Designing a minibinder for a Streptomycetaceae luciferase domain-containing protein

The target, possibly one domain of the full protein: MTSPKRSGHPPLVSTDLPVEQLTQSAPVPLQERLRLAFAGLPGVQLGPSFVCVPGTRAGHLAPTVAHGPLEAFLAGTEFGHLHPPYDGSVHLMLPGPVAGRVVADGWGEPAQPPGSVLVYGPRDDEEAETVRELVLASYRFACGDDVPAPEGAAAPDGGDAARIVSAM

The starting binder, 72 residues long: RRFRLTDEERAELDRLIDNLSVSDAIRRVVRQNFERMQRYLESEEGDDDYTFEDVVLYLEFTALFYEFVFGQ

A model of the two together, with the target as the first chain:
Amino acid sequence: MTSPKRSGHPPLVSTDLPVEQLTQSAPVPLQERLRLAFAGLPGVQLGPSFVCVPGTRAGHLAPTVAHGPLEAFLAGTEFGHLHPPYDGSVHLMLPGPVAGRVVADGWGEPAQPPGSVLVYGPRDDEEAETVRELVLASYRFACGDDVPAPEGAAAPDGGDAARIVSAM
Amino acid sequence: RRFRLTDEERAELDRLIDNLSVSDAIRRVVRQNFERMQRYLESEEGDDDYTFEDVVLYLEFTALFYEFVFGQ
């Protein structure tokens, strides 16, 4: 379940790959809170990303519980990652209706592969809780659980699961 | 000049995956990664610098990575 709309103007995000959040950077304690939320999920190990820059902390789900569809993963069982501390944003695979609502409510923007979301780094405790809920939604999607669509959500375009090679 | 796997190459990669010494769960992850890579290489955004051997190494790395991280 997503929270109300994100307040204020969206942050500045780079146009080059890899995409980088340039303003409104998450305070380090909130980034650490999100890292712990990722690391604490049953069956998740943090490690290097298959698709993103060094310093990225990627959530890999144990293959034995990674029952989600191909669209739930960036590569392997990597379902999402925290960008390096200078960025503070979070890249998540989400079900289409959830991703559409996240973008519509201003919590993030569409990313590559299509169907994924760059979730803006949280600026305070309330935003951190919202981003944590999105991490949990991505995790449930990766596990093969149903993730309820928020009211009025629109599905983004289908994901492109073949994008993993572009990071290499 | 887009890289495309031949039918023979696809069959060889399928055999490679079948013969990996990994759990069924890890094999499934490797097969999903193979499917993901095939879609990318055959798409308009595919990187024509990839070779058959690069695909082999990628799939073997996937297997090794998940065995190392998750203990099998």
């Amino acid at each position: 379940m997503t929270s109300p709309k994100r307040s204020g103007h969206p942050p500045l995000v780079s146009t080059d790959l890899p995409v980088e959040q340039l303003t409104q950077s998450a305070p380090v304690p909130l980034q650490e809170r999100l890292r712990l939320a990722f690391a604490g999920l049953p069956g998740v190990q943090l490690g290097p990303s298959f698709v993103c820059v060094p310093g990225t902390r990627a959530g890999h789900l144990a293959p034995t519980v990674a029952h989600g569809p191909l669209e739930a993963f960036l590569a392997g069982t990597e379902f999402g990652h925290l960008h390096p501390p200078y960025d503070g944003s979070v890249h998540l695979m989400l079900p289409g209706p959830v991703a559409g609502r996240v973008v519509a409510d201003g919590w993030g923007e569409p990313a590559q592969p299509p169907g994924s979301v760059l979730v803006y780094g949280p600026r305070d405790d309330e935003e951190a809780e919202t981003v944590r809920e999105l991490v949990l939604a991505s995790y449930r999607f990766a596990c093969g659980d149903d993730v309820p669509a928020p009211e009025g959500a629109a599905a983004p375009d289908g994901g492109d699961a073949a994008r993993i090679v572009s990071a290499m | 000049r887009r890289f495309r796997l031949t039918d023979e190459e696809r069959a060889e990669l399928d055999r490679l995956i079948d013969n990996l010494s990994v759990s069924d769960a890890i094999r499934r992850v490797v097969r999903q990664n193979f499917e993901r890579m095939q879609r990318y290489l055959e798409s308009e955004e595919g990187d024509d610098d990839y070779t058959f051997e690069d695909v082999v190494l990628y799939l073997e790395f996937t297997a090794l990575f998940y065995e190392f991280v998750f203990g099998q």

The site is mostly loops, with some strand and helix. On the binder's helix 2, V29 lies against target P63, G76 and T77, while Q32, E35 and R36 gather around target L70. On helix 3, binder F61, F65 and Y66 meet target F50, and Y66 also hydrogen-bonds to target H60 and T77. Binder V69 and F70 cover the strands near target Q45.

All structures and outcomes here come from computed models of the complex, not from measurement. Each design is compared with the baseline, the best design so far.

Q: What does V69A, in binder helix 3, do to the starting design?

A: Predicted affinity falls. Alanine still touches target Q45, as valine does, but probably covers it less well. Binder Q32 and E35 also lose contact with target L70.

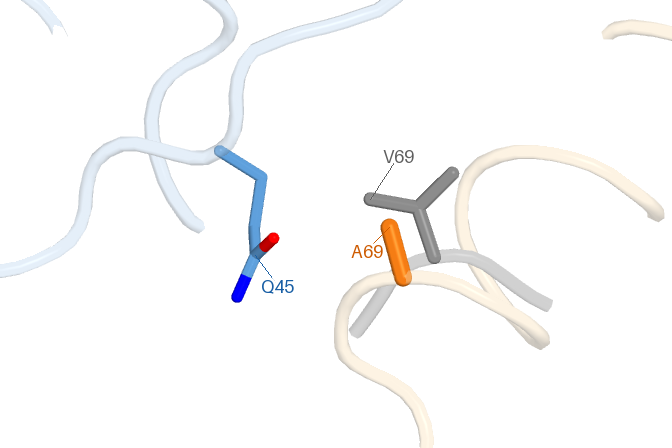
V69A beside target Q45, with the old side chain gray, the new one orange and target residues blue. The close-ups each come from a single predicted structure, whose polar contacts are dashed; a bond that most other predictions lack is treated as absent in the text.

Q: How do F61E and F70Y fare together in helix 3?

A: They are predicted to be very damaging. Binder F61 packs against target F50, a contact that charged glutamate gives up. Binder F70 rests on target Q45, H60, L61, A62 and P63; tyrosine keeps most of this packing and adds hydrogen bonds to the backbone of target G43, Q45 and H60. Those bonds do not rescue the pair, and either edit could be responsible.

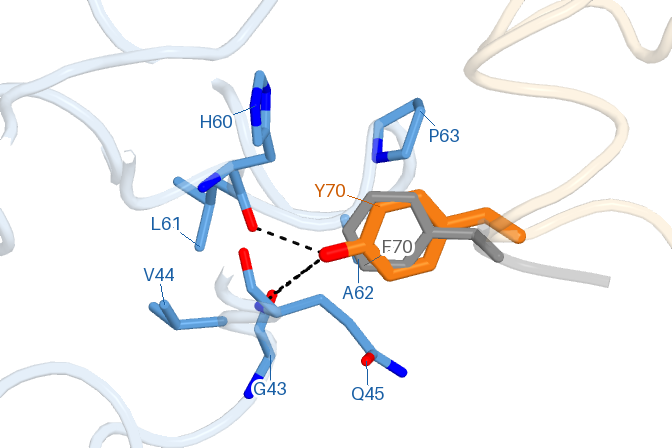
F70Y with target G43, Q45 and H60 through P63.

Q: What follows from T62V in helix 3?

A: The design scores above the baseline and replaces it. Both side chains only graze target F50, while binder N33 gains packing on target G76 and binder R39 on target L70. Swapping a hydroxyl for a methyl may suit this aromatic neighborhood or the binder's own packing, though the direct contact explains little.

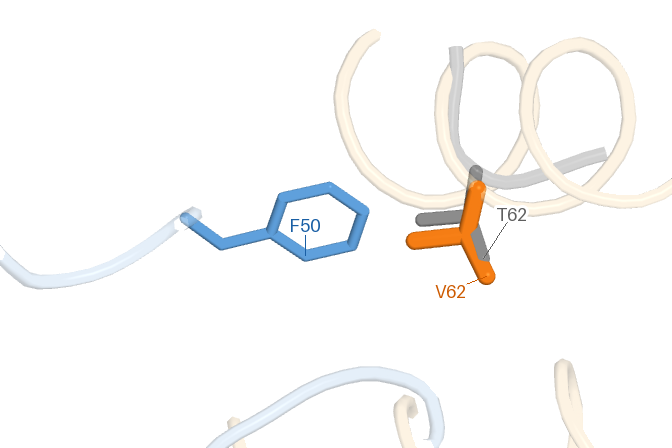
T62V beside target F50.

Q: With V62 in place, what does V69A do?

A: Predicted affinity falls sharply. The contact with target Q45 survives, but binder A25 loses target T64, and binder I26 and R28 lose target P63. Valine's bulk may help seat the binder so that helix 2 reaches this loop.

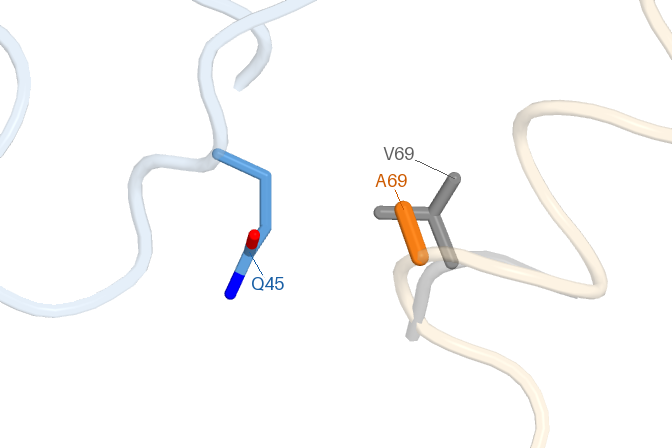
V69A with target Q45.

Q: What happens with F70Q in helix 3?

A: It scores far below the baseline. Glutamine leaves the ring's place on target Q45 and H60 through A62, keeping target P63 and hydrogen-bonding to target T64. The binder shifts, and its R36 loses packing on target F73 and L74. A flexible amide seems a poor substitute for a broad, nonpolar face.

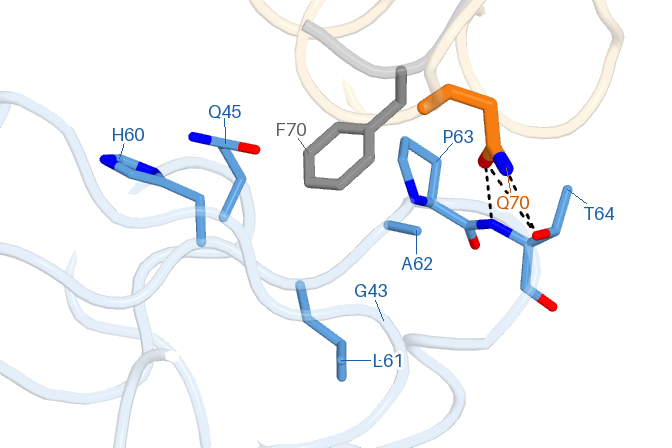
F70Q with target G43, Q45 and H60 through T64.

Q: What is the effect of pairing the loop edit D49G with V69A?

A: The pair is predicted to be strongly damaging. Binder position 49 has no lasting target contact with either residue. A69 still meets target Q45, but binder A25 and I26 come away from target P63. This resembles V69A alone, so glycine offers no evident compensation.

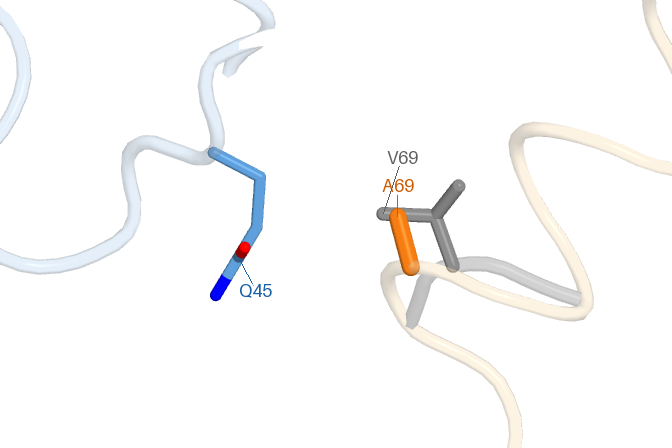
V69A next to target Q45.

Q: How does Q32I, in helix 2, compare with the baseline?

A: It scores below it. Glutamine packs on target L70, whereas isoleucine hardly reaches it, and binder F65 loses target P48. A greasy residue might seem a natural partner for leucine, but reach and shape appear to matter more here.

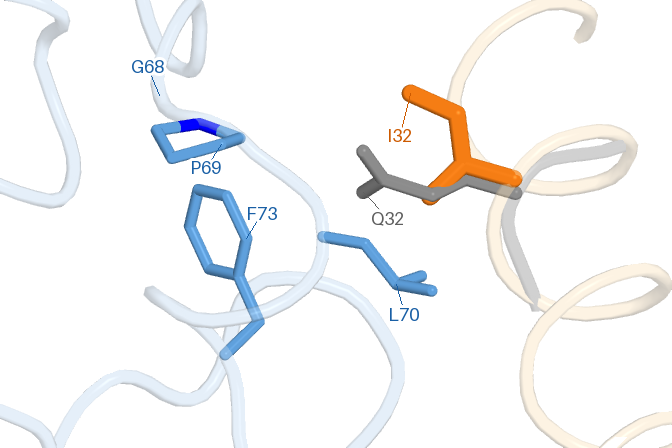
Q32I with target G68, P69, L70 and F73.

Q: What comes of M37F in helix 2 together with V69A?

A: Predicted affinity falls. Neither residue at binder position 37 steadily touches the target, and A69 stays on target Q45. Binder A25 and I26 again lose target P63, though binder R36 gains a hydrogen bond to the backbone of target L74. The drop is milder than with V69A alone, so F37 may compensate indirectly.

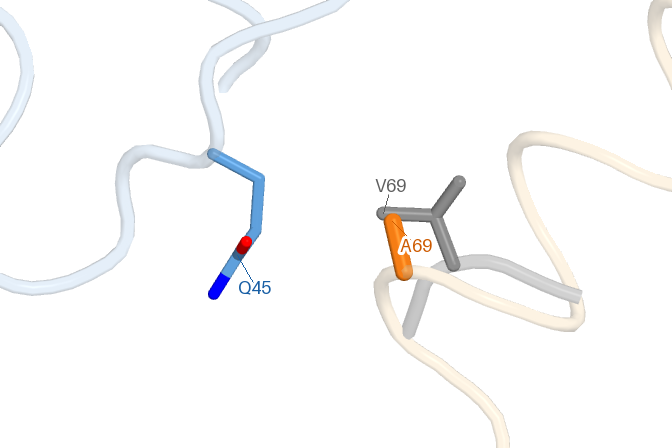
V69A and target Q45.

Q: What does F70N do?

A: Predicted affinity drops steeply. Of the whole surface that phenylalanine covers, asparagine only brushes target P63. Binder V29 also loses target G76, and binder R36 loses target L74. As with glutamine, an amide apparently cannot fill the ring's place.

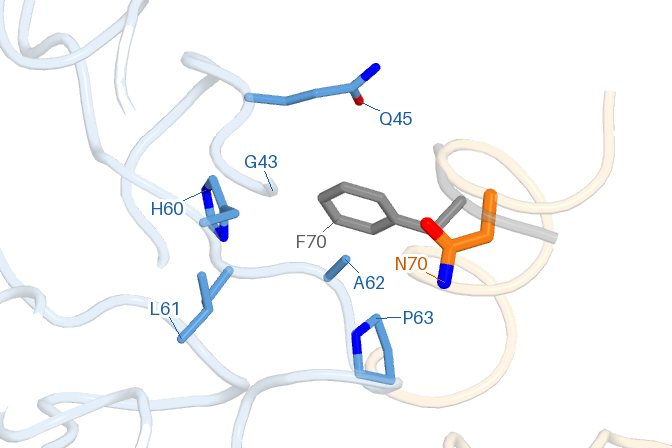
F70N with target G43, Q45 and H60 through P63.

Q: How does V62Q fare?

A: It scores far below the baseline. Glutamine packs on target F50, which valine only skims, but binder Q32, E35 and R39 all lose target L70. The longer polar side chain may pry helix 2 away, so a closer local contact need not improve the whole interface.

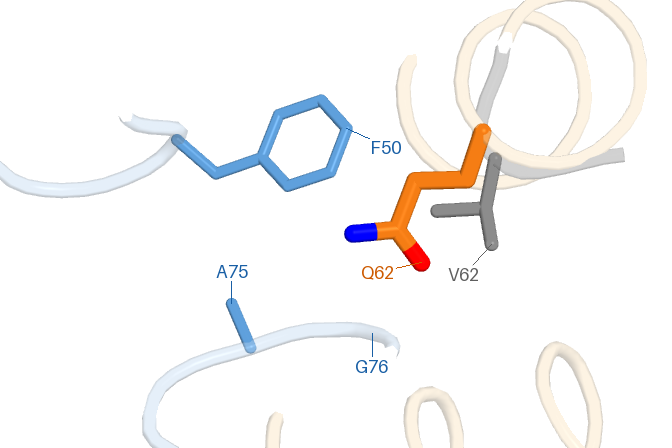
V62Q with target F50, A75 and G76.

Q: What happens when V29M and R39M are combined in helix 2?

A: The combination is predicted to be severely damaging, and the model cannot place the binder reliably. In the baseline, V29 fits against target P63, G76 and T77, and R39 leans on target L70. Methionine may be too long for the first spot and removes a charge at the second, but the effects cannot be separated.

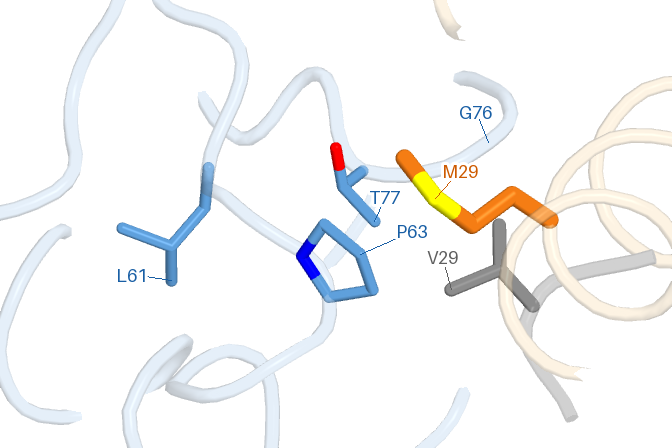
V29M with target L61, P63, G76 and T77.

Q: What does V29Q do by itself?

A: Predicted affinity plunges, and no dependable binding position emerges, leaving no new contacts to read. Valine's seat against target P63, G76 and T77 probably calls for a compact, nonpolar side chain, and glutamine is both longer and polar.

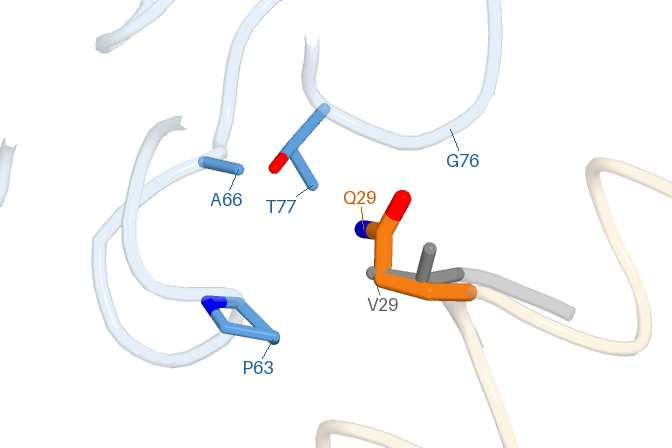
V29Q with target P63, A66, G76 and T77.

Q: What is the result of N33H in helix 2?

A: The design scores below the baseline. Histidine keeps asparagine's hydrogen bond to the backbone of target G76, but packs on target F50 and A75 instead of G76. Binder E35 and R39 lose target L70, suggesting that the larger ring nudges the helix out of position.

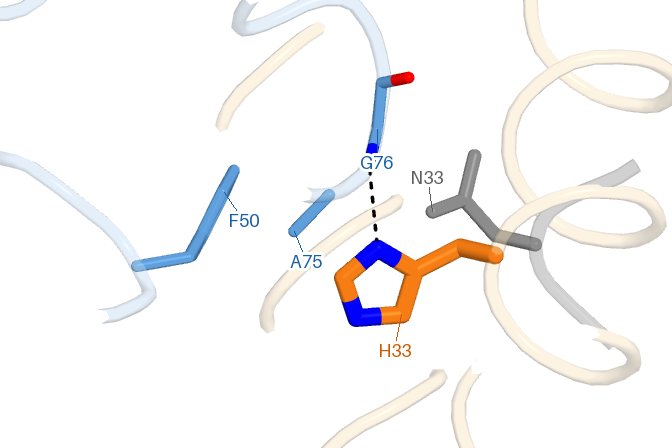
N33H with target F50, A75 and G76.

Q: How do R36E in helix 2 and F70S in helix 3 fare together?

A: They are predicted to be highly damaging, leaving the binder's placement uncertain. Baseline R36 hydrogen-bonds to the backbone of target L70 and F73 and packs along target L70 and F73 through A75. Glutamate cannot donate such bonds, and serine removes the ring at binder position 70. Either loss could explain the result.

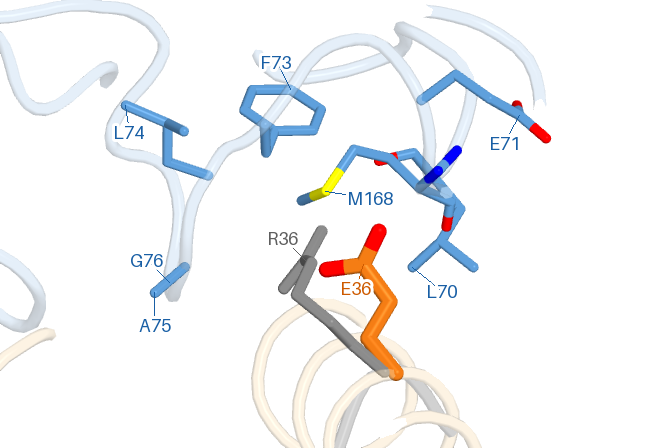
R36E, laid onto the baseline's pose, with target L70, E71 and F73 through G76.

Q: What do N33D and F34L do together in helix 2?

A: Predicted affinity rises, and this design becomes the baseline. Aspartate is about the size of asparagine and keeps the hydrogen bond to the backbone of target G76, though not the packing there. Binder position 34 has no steady contact with the target before or after. The contacts do not explain the gain, and neither edit can be credited alone.

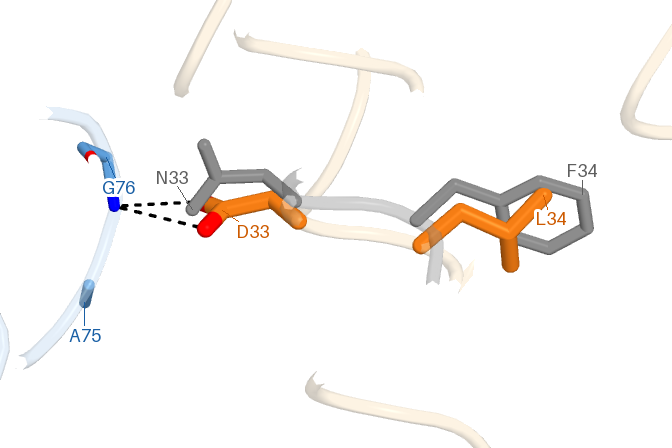
N33D and F34L with target A75 and G76.

Q: What is the effect of E44P in a binder loop with V55I in helix 3?

A: The pair is predicted to be tolerated, scoring about level with the baseline, which stays unchanged. Neither position holds a contact with the target before or after, which probably explains why so little changes.

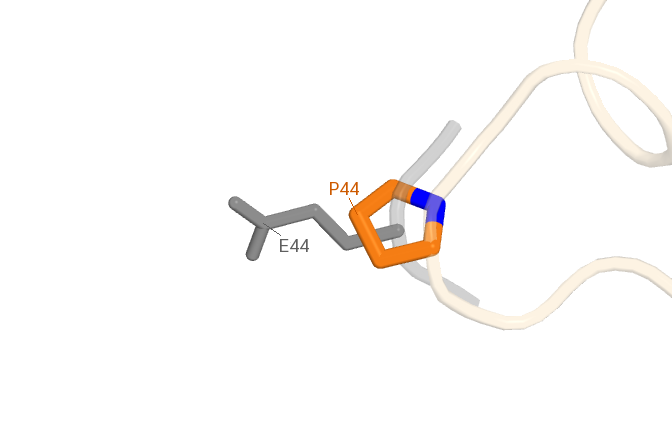
E44P, with no target residue close enough to be drawn.

The best design overall carries N33D, F34L and T62V. It scores above the start, and its interface is modelled with confidence.

Its sequence: RRFRLTDEERAELDRLIDNLSVSDAIRRVVRQDLERMQRYLESEEGDDDYTFEDVVLYLEFVALFYEFVFGQ

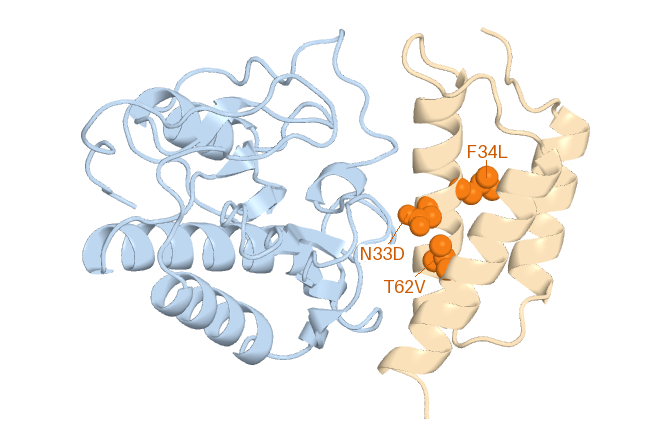
The final complex, with the target pale blue, the binder pale orange and side chains that differ from the start as orange spheres.

For this target, the predictions favor a binder that fits closely around target P63 while keeping hold of target L70. On the binder, they favor compact, nonpolar valine at 29, a phenylalanine ring at 70 over the target's strands, and valine rather than alanine at 69. Position 62 does best with valine. Position 33 appears to suit a short side chain that bonds to the backbone of target G76, with D33 favored in company with L34, and position 32 prefers glutamine to isoleucine.

In the models, binder R36 grips the backbone around target L70, binder F61, F65 and Y66 surround target F50, and Y66 bonds to target H60 and T77. These look worth keeping, although none is edited alone. The predictions argue against glutamine at binder positions 29 and 62, amides at 70 and histidine at 33, and against any new local contact that costs helix 2 its hold on the target.